# Mutations in an antibody Fv against phosphoheptose isomerase

The target is a bacterial phosphoheptose isomerase. The modelled binding site is a largely helical surface, with short stretches of loop and strand along one edge.

Target sequence: MPPSFQAQLDASLSVLGALGHQAAQIEAIAARIRDTVLSGHMLLTCGNGGSATDAQHLAEELIGRYRGNRRALPAVALTADSAALTCIANDFGYEAVFARQVEGLGRPGDLLVCFSTSGNSPNIIAALRAARARGVGSIALLGKDGGAARTLADLALVVPATDTARIQEAHLQVLHYICEVVEVAMV

Starting antibody Fv: VH: QVQLVQSGAEVKKPGSSVKVSCKASGYTSRYQEMHWVRQAPGQGLEWMGIIFLINGKAYYNQRFKGRVTITADESTSTAYMELSSLRSEDTAVYYCARDDFFINVIAYWGQGTLVTVSS VL: DIVMTQTPLSLSVTPGQPASISCRSSQSLPESNGNSYRHWYLQKPGQSPQLLIYKQSNKFSGVPDRFSGSGSGTDFTLKISRVEAEDVGVYYCMQDDRYSITFGQGTKLEIK

In silico complex, binder last:
């Protein structure tokens, strides 16, 4: 039997409501992203599946715009170049699809933002490790128990839910908050 | 399942050099690091250095700087540690150690290589 | 230069009794992600070291539940709730700043 829409909505509201307990961490993440892009350093984003769309969403809100007209901010989603993805996967393995782009694009002072509901995808782990080796900072937006990525990233948010869809809804809420913080700083 | 196999024991004269190898098998990734740690007879563990396999960049314990060189060969999954200008105090068991891919903490150790420096 | 000081350096324990080993770093090591890069290793007689506790409080795969880690600031502690015969060996704390590693001097645990 499919759940009622109201039951699913109640689950979403419960997960989103619980984010308030992590307000300080969410604010710290937003501030770090703000400071990186305003100083002229690159934001690199990545994720798998639905989290790849979150990575692209955050990057486009910065290099494009979120709400008001303002200068373009340096951001790129490592999920967007399908030719790079297929080449790297074919020649170096799927573990490397984001990490190799961090190796080529990342500079000291840049920031990698990973979206991962489990925190255990090998291509996310490899990206975080490549970032550290390059002097690129890292943030992980996670779910469940945060997985291995929780302790690898410089900053992490763990949405304490088990359903991937609810976790990604929470990540989108946080993503839009980050955009608000950046927008206010540009005024 | 990760296994690290080191080269055999060596006996060296003071002033010479030694090069110890460490071959990795099982799950390995270029995004991991390799460490070298030594232990003199009856003594504790002393970290010597790290190499990042992704770019070949090595960092050393300052106490060994100038005498230790750590390298890696991706094609053979083998790391090397060379210690020059050997002294009797360098008599020790030398370990290679590898971090766990997921937690990035030293978790896998080679069997150790005894290097004896005697005149 | 961070110095890691272990206390005690030697410990004799009756089987079934608890044990506690302390480690102090010479400098505070706050982590921006809330994690501590401080770990515990056991070297059993004639063996290579093995990881027990990583990042202050996490048990590595296969480590029995009787082992636990804790700490704050410059101090962190390894506890064994009920010492068993296979726990004998030398325990090392370790601090890792990603480019440099420091071990404590070791704590030898023996059975009475």
């Amino acid at each position: 039997m499919p759940p009622s829409f109201q039951a699913q909505l109640d689950a979403s509201l419960s997960v989103l409501g619980a984010l308030g307990h992590q307000a300080a961490q969410i604010e710290a993440i937003a501030a770090r992203i703000r400071d990186t892009v305003l100083s002229g350093h690159m934001l690199l984003t990545c994720g798998n599946g639905g989290s790849a769309t979150d990575a692209q969403h955050l990057a486009e809100e910065l290099i494009g715009r979120y709400r008001g007209n303002r200068r373009a901010l340096p951001a790129v989603a490592l999920t967007a170049d399908s030719a790079a993805l297929t080449c790297i996967a074919n020649d170096f393995g799927y573990e490397a699809v984001f990490a190799r782009q961090v190796e080529g694009l990342g500079r000291p002072g840049d920031l990698l933002v990973c979206f991962s509901t489990s925190g255990n995808s090998p291509n996310i782990i490899a990206a975080l490790r490549a970032a550290r080796a390059r002097g690129v900072g890292s943030i992980a937006l996670l779910g469940k128990d945060g997985g291995a990525a929780r302790t690898l990233a410089d900053l992490a948010l763990v949405v304490p839910a088990t359903d991937t869809a609810r976790i990604q809804e929470a990540h989108l809420q946080v993503l839009h908050y980050i955009c608000e913080v950046v927008e206010v700083a540009m005024v | 399942q990760v296994q690290l196999v080191q080269s055999g024991a060596e006996v060296k004269k003071p002033g010479s050099s030694v090069k110890v190898s460490c071959k990795a098998s099982g799950y390995t990734s270029r995004y991991q690091e390799m460490h070298w740690v030594r232990q003199a007879p009856g003594q504790g563990l002393e970290w010597m250095g790290i190499i990042f396999l992704i770019n070949g960049k090595a960092y050393y314990n300052q106490r060994f700087k100038g005498r230790v060189t750590i390298t890696a060969d991706e094609s053979t999954s083998t790391a090397y540690m060379e210690l020059s200008s050997l002294r009797s105090e360098d008599t020790a068991v030398y370990y290679c150690a590898r971090d766990d891919f997921f937690i990035n903490v030293i978790a896998y150790w080679g069997q150790g290589t005894l290097v004896t420096v005697s005149s | 230069d961070i110095v890691m000081t272990q206390t005690p350096l030697s410990l004799s324990v009756t089987p079934g009794q608890p044990a506690s080993i302390s480690c102090r770093s010479s400098q505070s090591l706050p982590e921006s992600n809330g994690n501590s890069y401080r770990h515990w290793y056991l070297q059993k007689p004639g063996q290579s070291p093995q990881l027990l506790i990583y990042k202050q409080s996490n048990k590595f795969s296969g480590v029995p539940d009787r082992f636990s880690g804790s700490g704050s600031g410059t101090d962190f502690t390894l506890k064994i709730s009920r010492v068993e015969a296979e726990d004998v060996g030398v325990y090392y704390c370790m601090q890792d700043d990603r480019y440099s590693i420091t071990f404590g001097q070791g704590t030898k645990l023996e059975i009475k």

Numbering is sequential along each chain, not an antibody scheme. All structures and outcomes come from computational prediction, and none has been measured.

In the starting design, the heavy-chain loops cover target E95 to E103 and P122 to A133, while the light-chain loops lie mainly around target R150 to A153. Each trial makes one mutation in the incumbent, the best design so far, and is compared with it.

## Trial 1: heavy-chain Q32M

Is the antibody a worse binder after heavy-chain Q32M? No, it is predicted to bind about as well, and the starting design remains the incumbent.

Glutamine and methionine both only graze target R129 from this CDR-H1 position. Some contacts disappear elsewhere, including the salt bridge from heavy-chain E33 to target R129, with no evident cost.

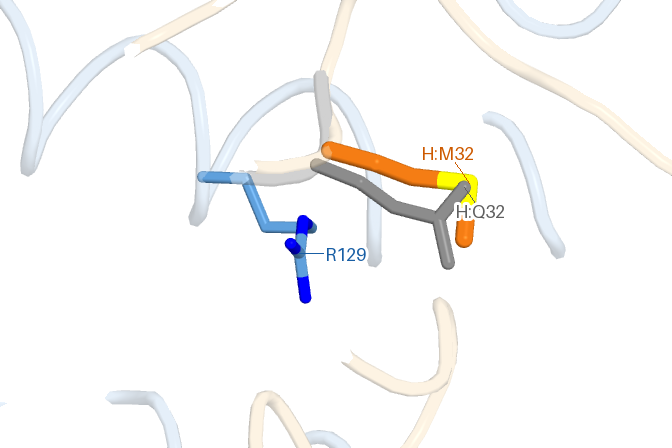
Heavy-chain Q32M beside target R129, with the old side chain in gray, the new one in orange and the target in blue. Each close-up shows one of several predicted models, with close polar atoms joined by dashes; only those that persist from model to model count as bonds in the text.

## Trial 2: heavy-chain F101W

Is heavy-chain F101W bad news for binding? Yes, predicted binding is far worse, and the mutation is dropped.

The CDR-H3 phenylalanine rests against target E95, P122, I125, A126 and R129, and makes a backbone hydrogen bond with that arginine. With tryptophan, the antibody cannot be placed reliably. The larger ring may not fit, though there are no trustworthy new contacts to confirm this.

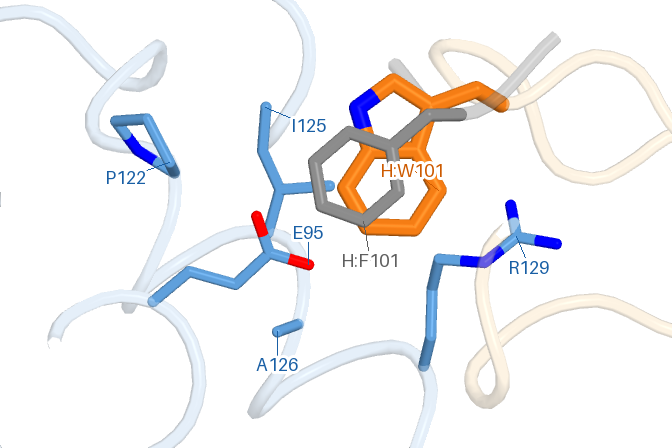
Heavy-chain F101W with target E95, P122, I125, A126 and R129.

## Trial 3: heavy-chain F102A

If the incumbent acquires heavy-chain F102A, which way does binding move? Downward, according to the prediction, so phenylalanine stays.

This CDR-H3 ring lies against target I125 and A148, whereas alanine scarcely reaches them or target L152. Lost hydrophobic contact probably explains the decline, which a new hydrogen bond from light-chain N33 to target Q25 does not offset.

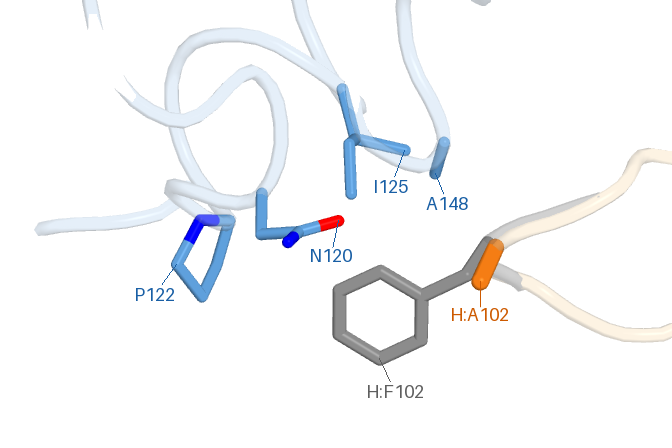
Heavy-chain F102A with target N120, P122, I125 and A148.

## Trial 4: light-chain N35V

Can I order light-chain N35V without worrying about losing binding? Yes, binding is predicted to improve, and this variant becomes the incumbent.

The CDR-L1 asparagine hydrogen-bonds to target R150 and touches T151. Valine gives up the hydrogen bond but keeps the threonine contact. A small nonpolar side chain may suit this spot because it costs less to strip of water than an amide does.

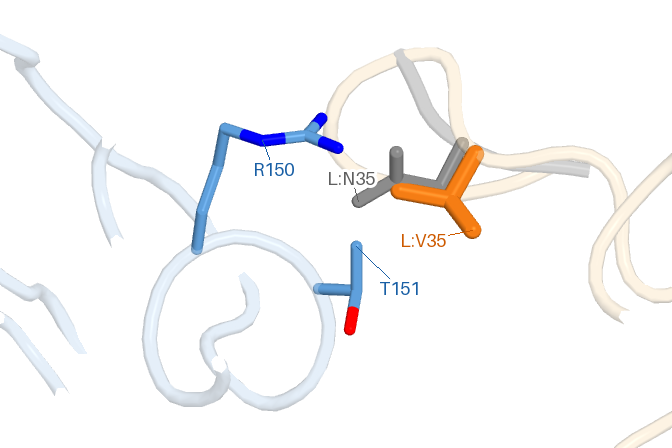
Light-chain N35V with target R150 and T151.

## Trial 5: heavy-chain F102D

What does heavy-chain F102D do to binding? It severely impairs predicted binding and is not kept.

In the incumbent, the ring meets target P122, I125 and A148. Aspartate retains only the alanine contact. It also brings a charge to a nonpolar patch, which may add a desolvation penalty to the lost packing.

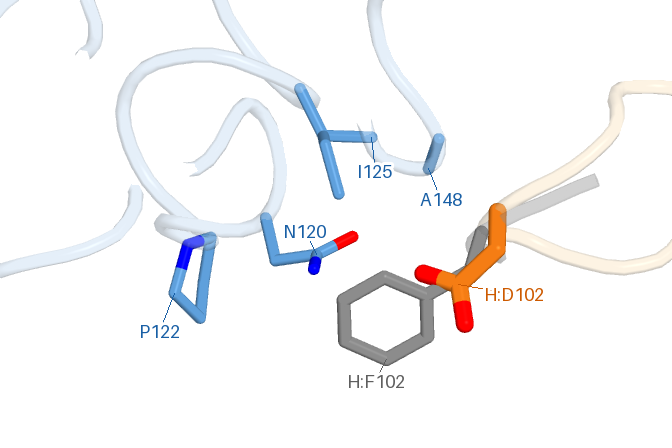
Heavy-chain F102D with target N120, P122, I125 and A148.

## Trial 6: heavy-chain D100E

Following heavy-chain D100E, how does the antibody compare with the incumbent? It is expected to bind comparably, so the incumbent stands.

The CDR-H3 aspartate makes a backbone hydrogen bond with target R129, which glutamate only brushes. The incumbent's salt bridge between heavy-chain E33 and target R132 also goes. Neither contact appears essential.

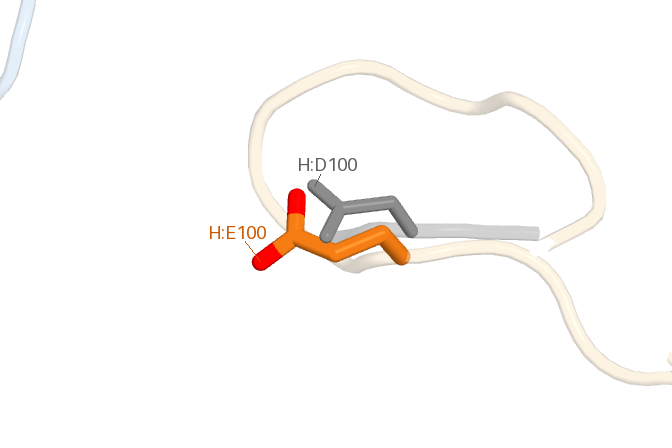
Heavy-chain D100E, with no target residue near enough to be drawn.

## Trial 7: heavy-chain S29E

Does heavy-chain S29E leave a worse binder than the incumbent? Yes, computed binding is worse, and serine is retained.

This CDR-H1 serine hydrogen-bonds to target E95. Glutamate hardly contacts that residue, plausibly because the acids repel. The disturbance spreads along the loop: heavy-chain Y27 loses its hydrogen bond to target E95, heavy-chain Y31 loses its hold on target E103, and heavy-chain R30 ends up near the similarly charged target R100.

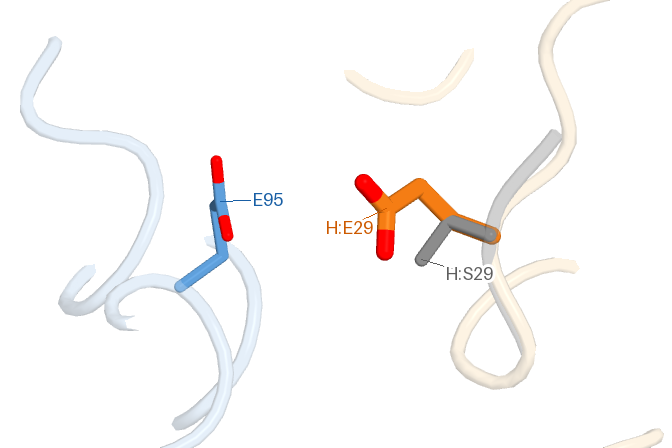
Heavy-chain S29E with target E95.

## Trial 8: heavy-chain I54T

May I ask whether heavy-chain I54T is bad news for binding? It is, with a large predicted loss, so the mutation is set aside.

The CDR-H2 isoleucine sits against target E103, A130 and A133. With threonine the antibody shifts, and this position meets target G147 instead. Other contacts break, including that of heavy-chain Y31 with target A96. Isoleucine's hydrophobic bulk seems to help hold the antibody in place.

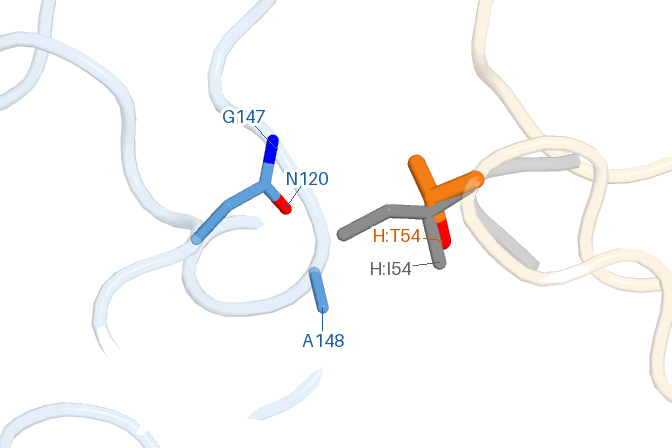
Heavy-chain I54T with target N120, G147 and A148, the old binder overlaid on the new pose.

## Trial 9: heavy-chain F102L

Suppose the incumbent takes on heavy-chain F102L: where does binding go? It is predicted to fall, and the incumbent is unchanged.

Leucine reaches target A148 but loses the ring's packing against P122 and I125. Heavy-chain E33 also loses its salt bridge to target R132. Hydrophobicity alone seems insufficient here; together with the alanine and aspartate results, this suggests that the ring's reach and shape matter.

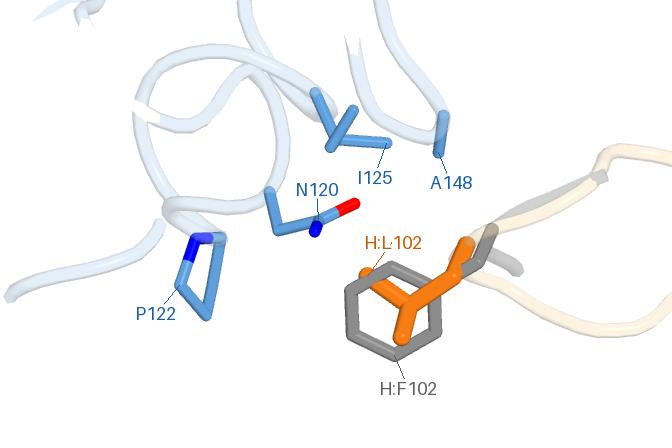
Heavy-chain F102L with target N120, P122, I125 and A148.

## Trial 10: heavy-chain D99W

Can I order heavy-chain D99W and expect to keep binding? No, predicted binding drops sharply, so aspartate stays.

This CDR-H3 residue forms a salt bridge with target R129. Tryptophan removes the charge and adds considerable bulk, and no dependable pose emerges. Either change could be responsible, and this trial cannot separate them.

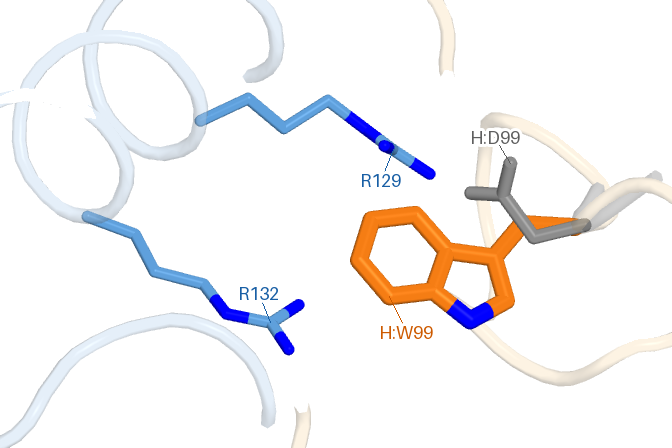
Heavy-chain D99W with target R129 and R132, the variant overlaid on the earlier design's pose.

## Trial 11: light-chain S32R

What effect does light-chain S32R have on binding? It enhances modelled binding and joins light-chain N35V in the incumbent.

The CDR-L1 serine makes only glancing contact with target D154. Arginine lies close to target R132, a pairing of like charges that would normally be unfavorable, so its own contacts do not explain the gain. A new backbone hydrogen bond between light-chain N33 and target R150 may contribute.

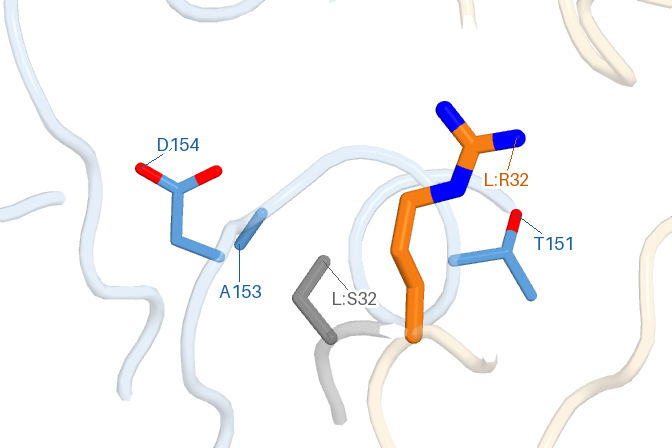
Light-chain S32R with target T151, A153 and D154.

## Trial 12: heavy-chain F52N

How does the antibody compare with the incumbent after heavy-chain F52N? Its predicted binding is similar, and the mutation is not carried forward.

The CDR-H2 ring leans on target R132 and A133, while asparagine just skims the latter. Heavy-chain E33 loses its salt bridge to target R129 too. This ring apparently contributes less than the CDR-H3 phenylalanines do.

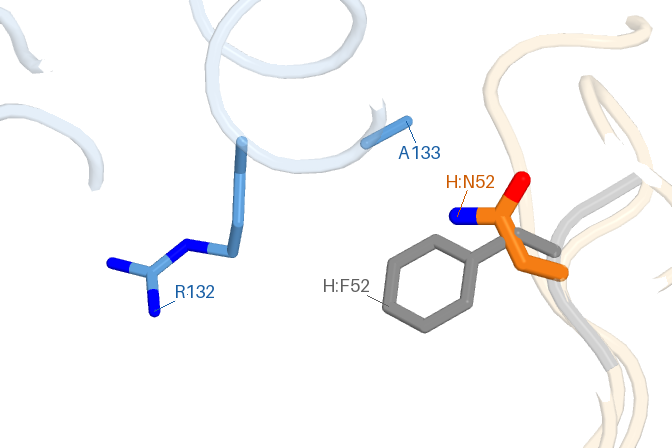
Heavy-chain F52N with target R132 and A133.

## Trial 13: light-chain Y37L

Is the antibody a worse binder after light-chain Y37L? No, it is predicted to bind better, and it becomes the incumbent.

The CDR-L1 tyrosine touches target T151 and hydrogen-bonds to its side chain and backbone. Leucine keeps only the packing, but light-chain R32 now settles against target T151, and light-chain V35 against target R150. The smaller residue may let the loop fit more closely, outweighing the lost hydrogen bonds.

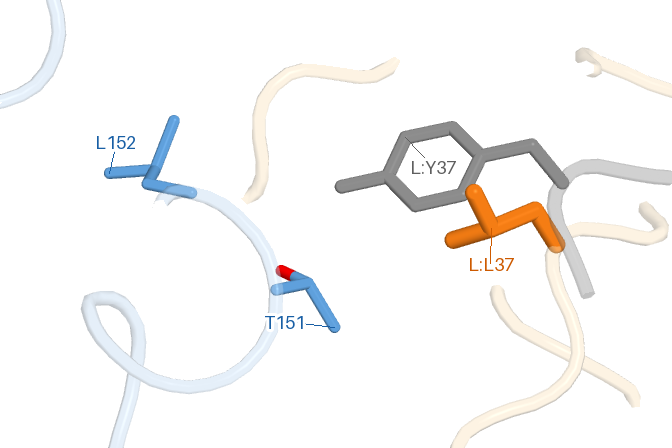
Light-chain Y37L with target T151 and L152.

## Trial 14: heavy-chain D100S

Would heavy-chain D100S be bad news for binding? The prediction is neither good nor bad, so the incumbent keeps aspartate.

Serine preserves the backbone hydrogen bond with target R129. Since glutamate is tolerated as well, neither the charge nor the exact length of this side chain seems important.

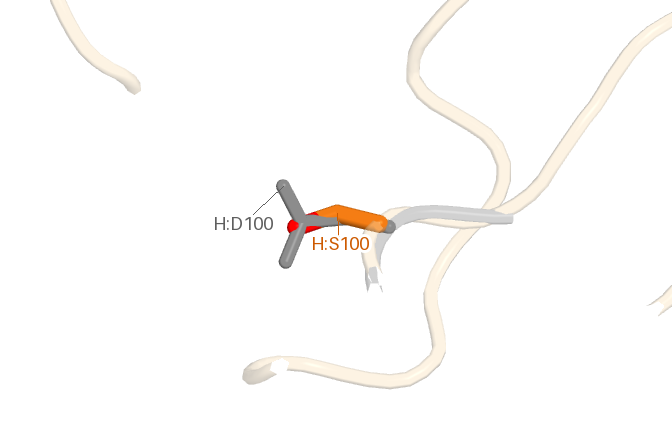
Heavy-chain D100S, with no target residue close enough to show.

## Trial 15: light-chain R32H

If the incumbent acquires light-chain R32H, which way does binding move? Probably nowhere: the prediction stays about level, and arginine remains.

Arginine rests against target T151. Histidine keeps that contact, touches target D154 and hydrogen-bonds to the backbone of T151 and A153. Light-chain R98 also gains a hydrogen bond to the backbone of target L152. These added contacts bring no clear predicted benefit.

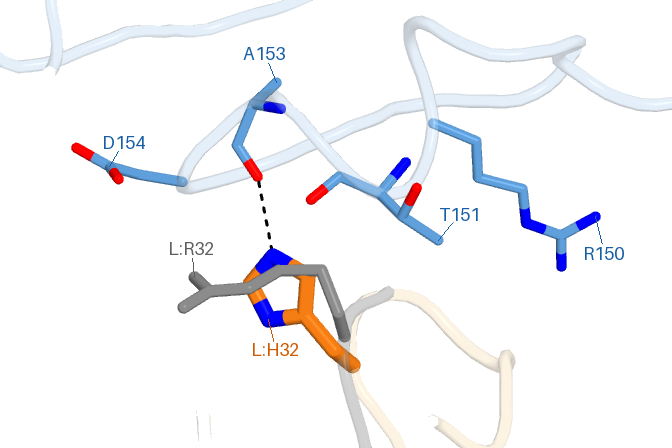
Light-chain R32H with target R150, T151, A153 and D154.

## Trial 16: heavy-chain F101A

Can I order heavy-chain F101A without risking binding? No, binding is expected to fall steeply, and the mutation is discarded.

Alanine trades the ring's broad contact for a faint touch on target I125 and R129. Heavy-chain Y31 and D100 lose their backbone hydrogen bonds to that arginine, and heavy-chain F102 exchanges target P122 for N120. A new hydrogen bond from heavy-chain N104 to the backbone of target A148 does not compensate. With tryptophan also faring badly, this site seems to fit phenylalanine closely.

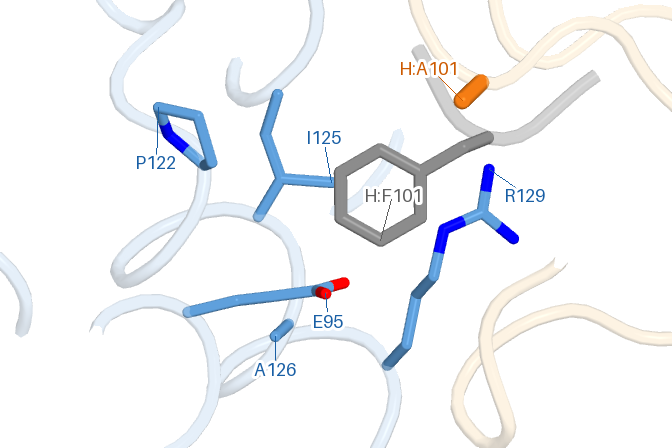
Heavy-chain F101A with target E95, P122, I125, A126 and R129.

## The design with light-chain S32R/N35V/Y37L

The best design of the series carries light-chain S32R/N35V/Y37L and the starting heavy chain. It is predicted to bind far better than the start, and its interface is modelled with confidence.

Final sequence: VH: QVQLVQSGAEVKKPGSSVKVSCKASGYTSRYQEMHWVRQAPGQGLEWMGIIFLINGKAYYNQRFKGRVTITADESTSTAYMELSSLRSEDTAVYYCARDDFFINVIAYWGQGTLVTVSS VL: DIVMTQTPLSLSVTPGQPASISCRSSQSLPERNGVSLRHWYLQKPGQSPQLLIYKQSNKFSGVPDRFSGSGSGTDFTLKISRVEAEDVGVYYCMQDDRYSITFGQGTKLEIK

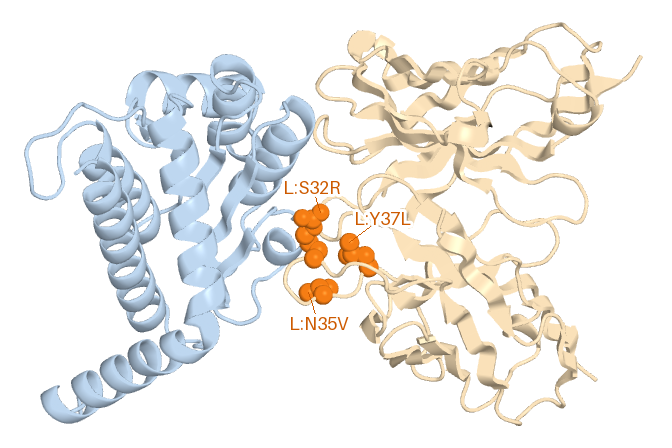
The whole final complex, with the target in pale blue, the binder in pale orange and light-chain S32R/N35V/Y37L as orange spheres.

## What this target wants from a binder

The predictions favor phenylalanines at heavy-chain 101 and 102, covering the nonpolar patch around target P122 and I125. Alongside them, they favor aspartate at heavy-chain 99 to pair with target R129, isoleucine at heavy-chain 54 against target E103 and A130, and serine at heavy-chain 29 to hydrogen-bond with target E95. Heavy-chain R30 and Y31 and light-chain N33 also engage the target, although no trial mutates them.

Around target R150 and T151, the predictions prefer aliphatic side chains at light-chain 35 and 37, even at the expense of hydrogen bonds. At light-chain 32, arginine outranks serine, and histidine does about as well as arginine. Heavy-chain 32, 52 and 100 tolerate the replacements tried.

The changes to avoid, on these predictions, are shrinking either CDR-H3 phenylalanine, placing tryptophan at heavy-chain 99 or 101, making heavy-chain 54 smaller and polar, and putting an acid beside target E95 or on the nonpolar patch.